The target is a bilaterian protein containing a peptidase M3A/M3B catalytic domain, and the sequence here may cover only part of it. The site combines a largely hydrophobic patch, formed by a helix and nearby strands, with the loops around it.

Target sequence: MAAAKKFQQGNSRGLAPWDVLHFTRILRQNKCEVSANILAPYFSLGAVMEGLSGLLHNLYDVTLEVEEPTPGELWATDIYKLAVKHGSEGVLGHIYCDFYERVGKPHQDCHFTIRGGKCLPDGSYQNPVVVLHLNLPSPSWSCPSLLTPSMVENLFHEMGHALHSMLARTQYQHVTGTRCSTDFAEVPSILMESFAQDPRVLSTFARHYKTGDKMPADLLEKMIAARSIFAASEMQLQTFYALLDQHLHGAERWSSSVSTTQILEEVQNKYYGLPYVKNTAWQLRFGHLVGYGAKYYSYLLSRAVASWIWQEYFAEDPFSREMGEKYRVEVLSHGGGKPPRALVEDFLERSVESGSTVRALMTDLDQRKCQVAAAFS

Starting minibinder, 63 residues: MSKEFRELLENIEDYFRSDKFFAKVFYKRKRKALKRYIKDNPDSKDEIEEFIEAFDDLFEKFR

The two are predicted to dock like this:
Amino acid sequence: MAAAKKFQQGNSRGLAPWDVLHFTRILRQNKCEVSANILAPYFSLGAVMEGLSGLLHNLYDVTLEVEEPTPGELWATDIYKLAVKHGSEGVLGHIYCDFYERVGKPHQDCHFTIRGGKCLPDGSYQNPVVVLHLNLPSPSWSCPSLLTPSMVENLFHEMGHALHSMLARTQYQHVTGTRCSTDFAEVPSILMESFAQDPRVLSTFARHYKTGDKMPADLLEKMIAARSIFAASEMQLQTFYALLDQHLHGAERWSSSVSTTQILEEVQNKYYGLPYVKNTAWQLRFGHLVGYGAKYYSYLLSRAVASWIWQEYFAEDPFSREMGEKYRVEVLSHGGGKPPRALVEDFLERSVESGSTVRALMTDLDQRKCQVAAAFS
Amino acid sequence: MSKEFRELLENIEDYFRSDKFFAKVFYKRKRKALKRYIKDNPDSKDEIEEFIEAFDDLFEKFR
Repeated sequence: MAAAKKFQQGNSRGLAPWDVLHFTRILRQNKCEVSANILAPYFSLGAVMEGLSGLLHNLYDVTLEVEEPTPGELWATDIYKLAVKHGSEGVLGHIYCDFYERVGKPHQDCHFTIRGGKCLPDGSYQNPVVVLHLNLPSPSWSCPSLLTPSMVENLFHEMGHALHSMLARTQYQHVTGTRCSTDFAEVPSILMESFAQDPRVLSTFARHYKTGDKMPADLLEKMIAARSIFAASEMQLQTFYALLDQHLHGAERWSSSVSTTQILEEVQNKYYGLPYVKNTAWQLRFGHLVGYGAKYYSYLLSRAVASWIWQEYFAEDPFSREMGEKYRVEVLSHGGGKPPRALVEDFLERSVESGSTVRALMTDLDQRKCQVAAAFS
Repeated sequence: MSKEFRELLENIEDYFRSDKFFAKVFYKRKRKALKRYIKDNPDSKDEIEEFIEAFDDLFEKFR
């Protein structure tokens, strides 16, 4: 409590890298941090999938149903074939879930399209087929796959991409689902993270795999509070990298005499309010910006847009069919077939500008840090 | 049936009670694996067939 108040009073502009370590120690000292091993028994994969299917039913009248594959259809053991079923439209498509870690499997969580949706020449519709590629813990005979909160969030994130493909109804396969422009490709997936972080959503499925007991409300609150703190710190760091990347790649702001270290010092002093210390581990993080280009900026833009959609349409009631249908029809159904900026601006009824969006995220992040720090008091 | 198999059935019952989404696929895939194990380990046939009967009864209870 005292440490959280001191943190709030001493850093109104943002978190420095060493503040993250200090704040983590404060959380541990106040026994607010909860081990993933204590939480995972409440997040069995089957329970999480039941909860996700229930959420989609509320939002879109869609359920996820396990289907039996035909012999030889699957490329590995323990792959699950899911039908995406709409209450009145029937099967919209299929998701093949390659959930579990195994030797030789790439470690990157992702999704990919086997077949996009399109209108066929005879007037019928070819349903999309998507694969989810995750690295969840393998189950045993006596223990299901038990997910950490981060794994639940990643599952919801990748399902956001899969559902974008399933709910898009475009004429041409190359614009269906996740084939929209880079600037907005992550909006559906990041929005699903907000549902995975909501206590009302989590409480519909968070139950102990052995006893069936619901996750205790105080344990759920501690989990969410701790994750909100680290999410705010991560967003600040990503925003800083996005601003730094814009300065490094701005042609008119570069000269051959300006070093990357001088630019880092300038951006850090301007946006963090703390003096840059030369030859620190901070420079090692700087090296990871090479090769990412505008991707940091596009990701943060998607995150800001998803946050606005959440706050305006879903934060009051994350189970609203009315808001879910509005989002599906006005945003998801177009896939990449409508200009993404216009689509989002029409849905939000506001202008979305890249530079001002990043600066607004920095301002909101500072306010969130104060609120989160106070919540641990 | 051994103590280990009885404890395994109790754990599987907890699965069926609290994790319905995959129950049918779990049952079918595990049942097939047990049949394959008998083929490779015939000395275990009687005990494993007793387990399969209990497993079948348990799944039918939670259908």

Every structure and outcome here is computed, and no binding has been measured.

At the start, the binder's helix 2 sets F21 and F22 against the patch around target M49 and V66. Helix 1 reaches the target loops carrying W141 and Y209, and D19, between the two helices, sits against target G46. Each design is built on the best design so far and compared with it.

Would K30→Y make the binder better? Probably not; it is predicted to be far worse. In helix 2, K30 lies against target W141, but with tyrosine there the binder cannot be placed reliably. A rigid ring may fit poorly where a flexible chain did. The starting design stays.

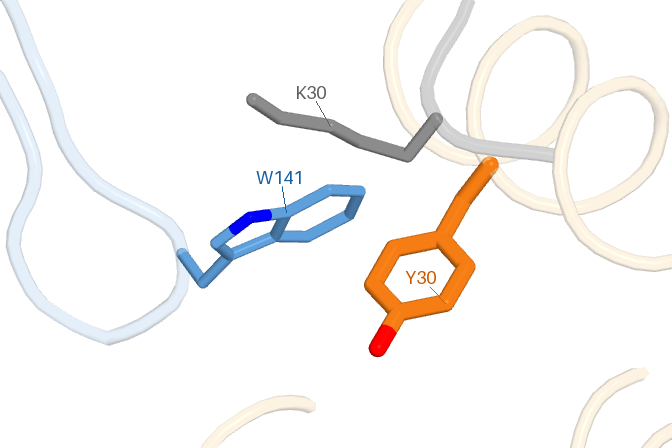
K30→Y beside target W141, with the old side chain in gray, the new one in orange and the target in blue. Dashes in these pictures mark polar contacts in a single prediction; the text counts only contacts that most of the models share.

Would F21→M be a gain or a loss for binding? A predicted gain. Methionine keeps the contacts with target M49, E50, L64, V66 and L82 and the backbone hydrogen bond to E50, giving up only G46. Its flexible, nonpolar chain may settle into the patch more easily than a ring. This mutation carries forward.

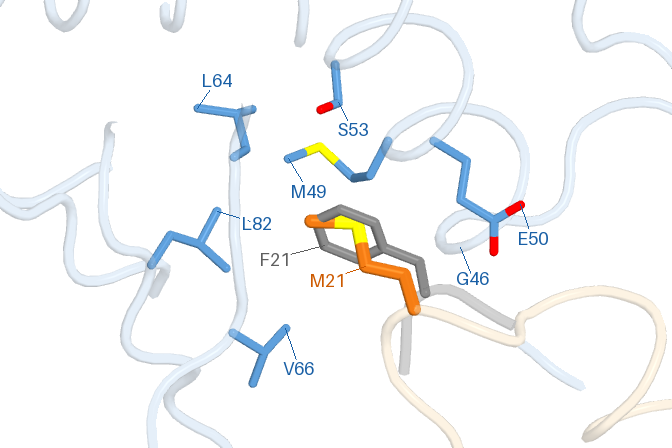
F21→M among target M49, E50, L64, V66 and L82.

How would binding shift with L8→F + K20→E + V25→L? It is predicted to weaken sharply. Beforehand, L8 touches target W141 and S142, K20's backbone bonds to target E50, and V25 meets target Y80. Afterward, no dependable complex emerges. Glutamate near E50 might be repelled, but either larger hydrophobic residue could also be responsible. All three are dropped.

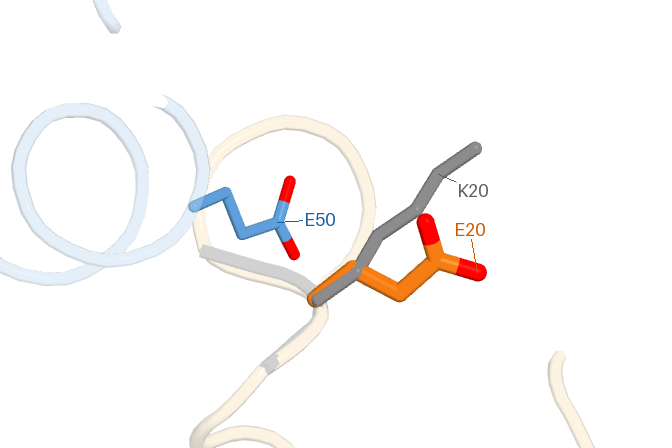
K20→E next to target E50.

Say we put I12→Y + D14→Y + F22→L into the binder: gain, loss, or no real change? A large predicted loss. The helix 1 tyrosines keep their predecessors' contacts with target W141 and K210, and Y14 adds Y209. Leucine at 22, however, retains target G46 and Y80 while losing L45, M49, V66 and F99. That thinner packing is a plausible contributor, though this design cannot separate the mutations.

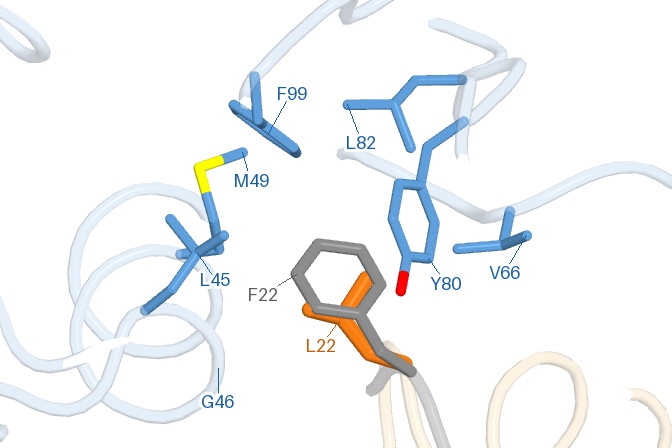
F22→L with target L45, G46, M49, V66, Y80 and F99.

Would S18→V + F22→H improve the binder? Probably not; the prediction is far worse. S18, at the end of helix 1, normally contacts target R207 and Y209, while F22 fills the hydrophobic patch. The variant's placement is too uncertain to read contacts from. Burying a polar histidine may be costly, and valine may suit the helix end poorly.

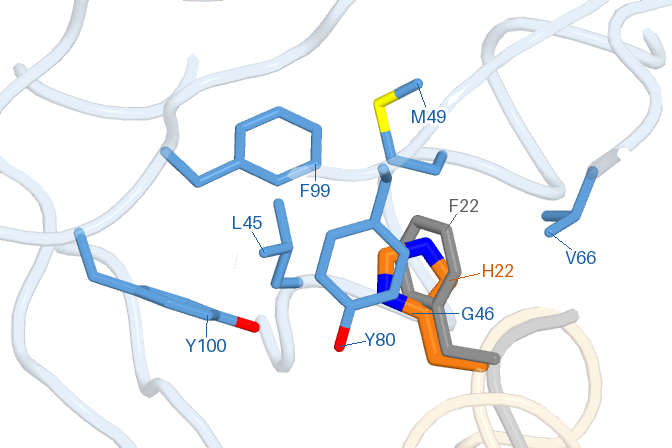
F22→H with target L45, M49, V66, Y80 and F99.

Is F22→L on its own a gain or a loss? A predicted loss. Leucine still reaches target L45, G46 and Y80, but no longer M49, V66 or F99. With the mutation isolated, the likely lesson is that being hydrophobic is not enough here: the patch seems to need the reach of phenylalanine's ring. F22 stays.

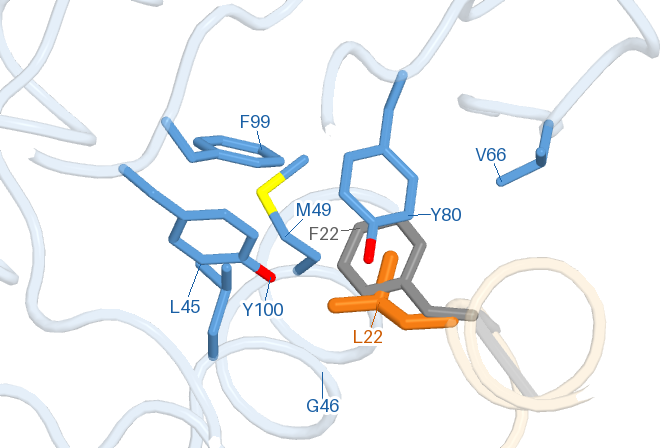
F22→L against target L45, G46, M49, V66, Y80 and F99.

How would binding respond to S18→Q? It is expected to weaken. Glutamine keeps serine's contacts with target R207 and Y209, adds a hydrogen bond to R207 and reaches G212. Next door, though, binder D19 loses its bond to target S44 and its contact with P144. The longer side chain may gain its contacts at the expense of the connecting loop.

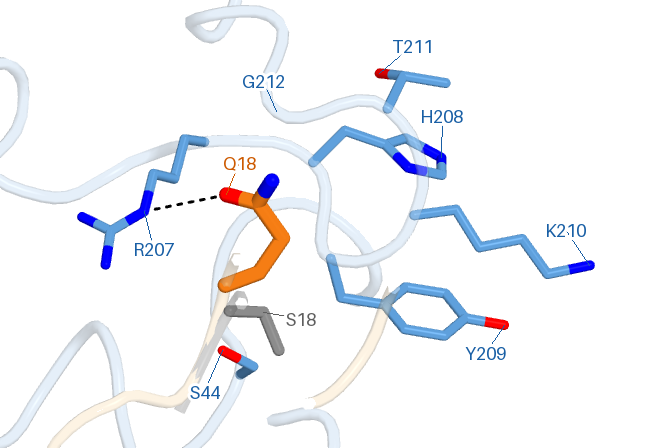
S18→Q near target S44, R207, Y209 and G212.

Suppose the binder takes on Y15→Q + A33→E: gain, loss, or neither? A predicted gain. In helix 1, Y15 simply rests on target P144. Glutamine keeps that contact, adds C143 and hydrogen bonds to the target backbone at S140 and W141. In helix 2, E33 reaches target W141, where alanine had no lasting contact. Both may help hold this loop, and both carry forward.

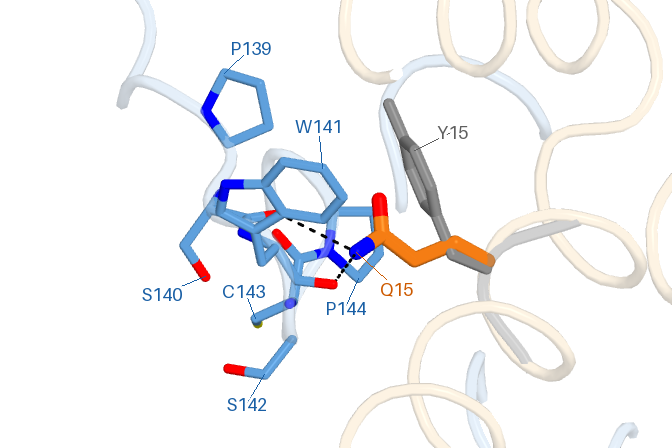
Y15→Q along the target loop from P139 to P144.

Would D14→W + S18→Y + R29→L make a better binder? Probably not; it is modelled as worse. W14 trades a salt bridge with target K210 for simple packing, and L29 loses arginine's bond to the backbone of target I79. Y18 extends to target T211 and G212, but binder Q15 loses its bonds to the target backbone. The added bulk apparently fails to repay the lost polar interactions.

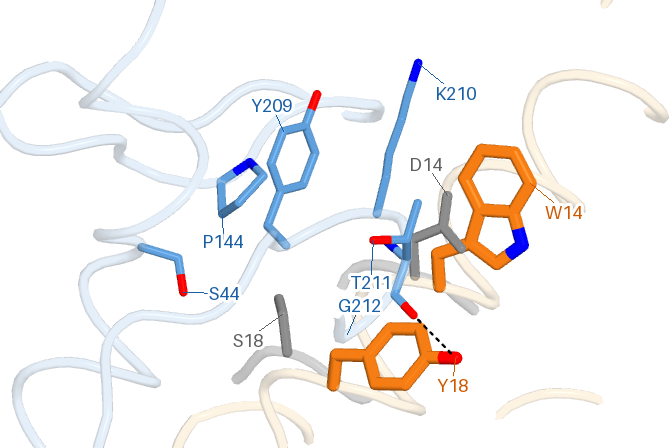
S18→Y and D14→W near target Y209, K210, T211 and G212.

Would D14→N + R17→A + R29→M be a gain or a loss? A computed loss. Neutral N14 gives up the salt bridge to target K210, which R17 only grazes and A17 does not steadily reach. M29 stays against target D78 but loses the bond to I79. Removing charges beside these charged target residues may be the cost, though no single mutation can be blamed.

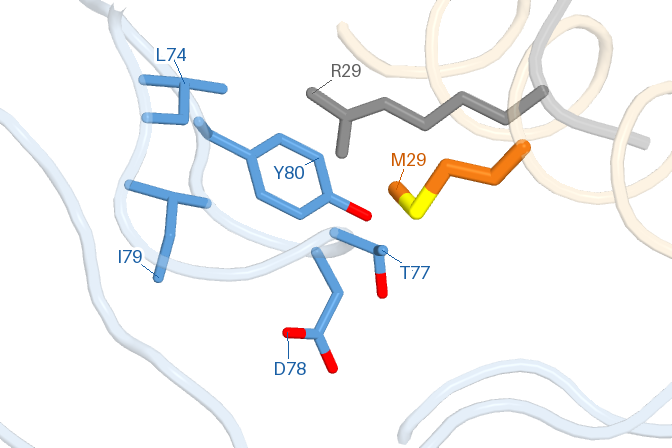
R29→M beside target T77, D78 and I79.

How would binding shift with F26→R + R29→K + K30→M, all in helix 2? It is predicted to strengthen. Where F26 only brushes the target's W141 loop, R26 lies against P139 and bonds to the backbone of S140. K29 exchanges the bond to target I79 for a salt bridge with D78. M30 keeps lysine's contact with target W141, now without a charge. Each looks chemically suited to its neighbors, and the three carry forward together.

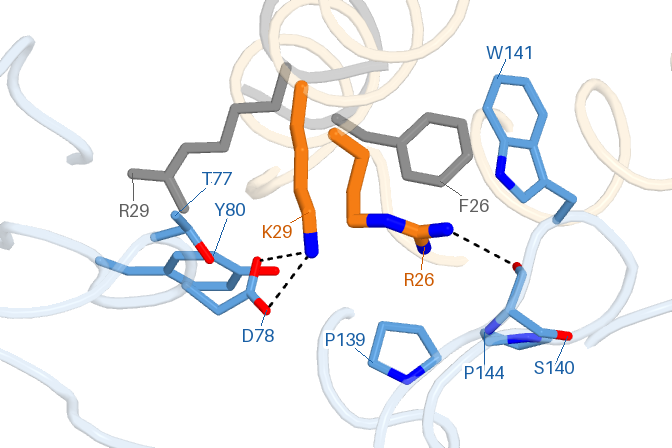
R29→K and F26→R with target D78, P139, S140 and W141.

Say we introduce I12→R + K24→I + M30→A: gain, loss, or no real change? A large predicted loss, with no trustworthy placement of the binder. I12 and M30 both lean on target W141, whereas K24 only skims target E68. Charging one of the tryptophan's partners and shortening another could dismantle its nonpolar surroundings.

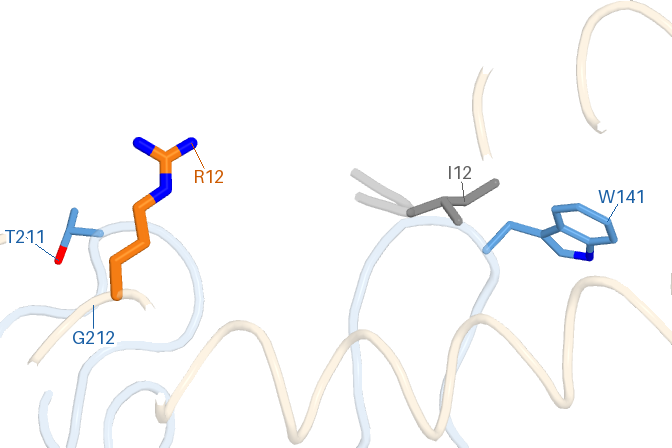
I12→R, overlaid on the earlier design's pose, with target W141, T211 and G212.

Would S18→E + F22→L help the binder? Probably not; it is predicted to be far worse. E18 forms a salt bridge with target R207 in place of serine's backbone bond, but L22 again loses target M49, V66 and F99. A new charge pair at the edge does not appear to make up for poorer packing at the center.

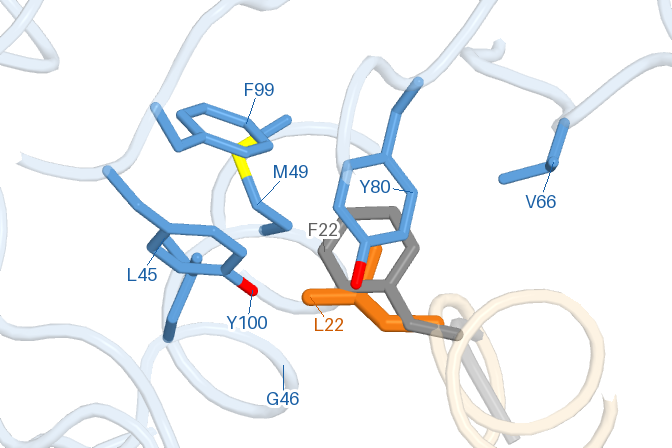
F22→L facing target L45, M49, V66, Y80 and F99.

Is I12→L + V25→I + M30→W a gain or a loss? A predicted loss. L12 still meets target W141, I25 adds target V66, and W30 adds target S140. Meanwhile, binder M21 loses V66, and binder R26 and E33 lose their hydrogen bonds to the W141 loop. The larger side chains may be displacing useful neighbors.

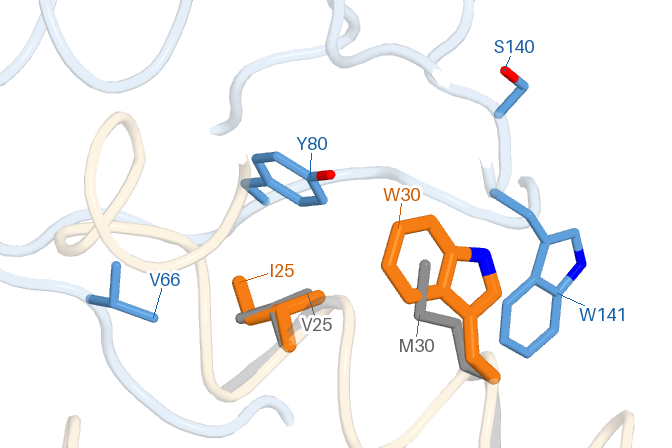
V25→I and M30→W with target V66, Y80, S140 and W141.

How would binding change with D19→R? It is expected to weaken greatly. From the connecting loop, aspartate hydrogen bonds to target S44 and the backbone of G46. Arginine touches G46 and P144 but makes neither bond. A short, negative side chain suits the exposed backbone NH groups at the start of a helix, which probably explains why arginine is such a poor substitute.

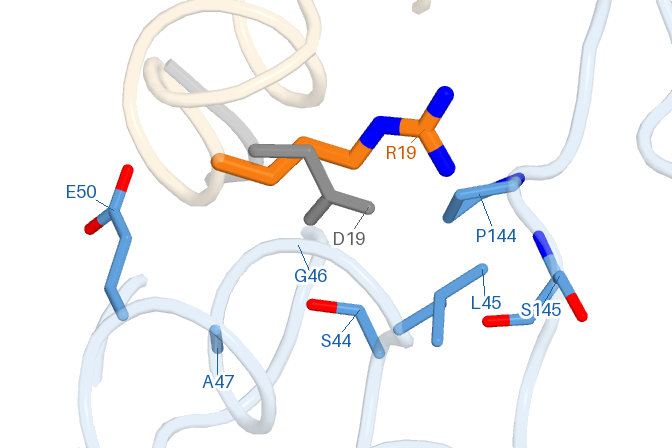
D19→R near target S44, G46 and P144.

The best design overall carries Y15→Q + F21→M + F26→R + R29→K + K30→M + A33→E. It is predicted to be far better than the start, and its interface is modelled with confidence.

Final sequence: MSKEFRELLENIEDQFRSDKMFAKVRYKKMRKELKRYIKDNPDSKDEIEEFIEAFDDLFEKFR

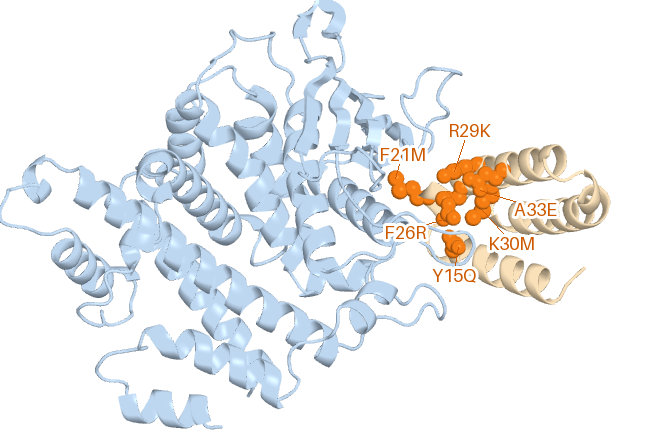
The final complex, with the target in pale blue, the binder in pale orange and the mutated side chains as orange spheres.

What does this target want from a binder? The predictions favor a hydrophobic center, with flexible methionine at binder position 21 and phenylalanine at 22 covering the patch around target M49 and V66. Beside it, they favor aspartate at 19 to bond with target S44 and G46, and a small serine at 18.

Around target W141, the favored arrangement combines nonpolar binder residues (L8, I12, M30 and L34) with hydrogen bonding ones (Q15, R26 and E33). At the rim, binder K28 and K29 pair with target E68 and D78, and binder D14 lies by target K210. These preferences are less certain, since most of the positions change only in groups and some never change.

The predictions argue against leucine at 22, arginine at 19, glutamine at 18 and aromatic rings at 30, and more broadly against added bulk that wins a contact while costing a neighbor its hydrogen bonds.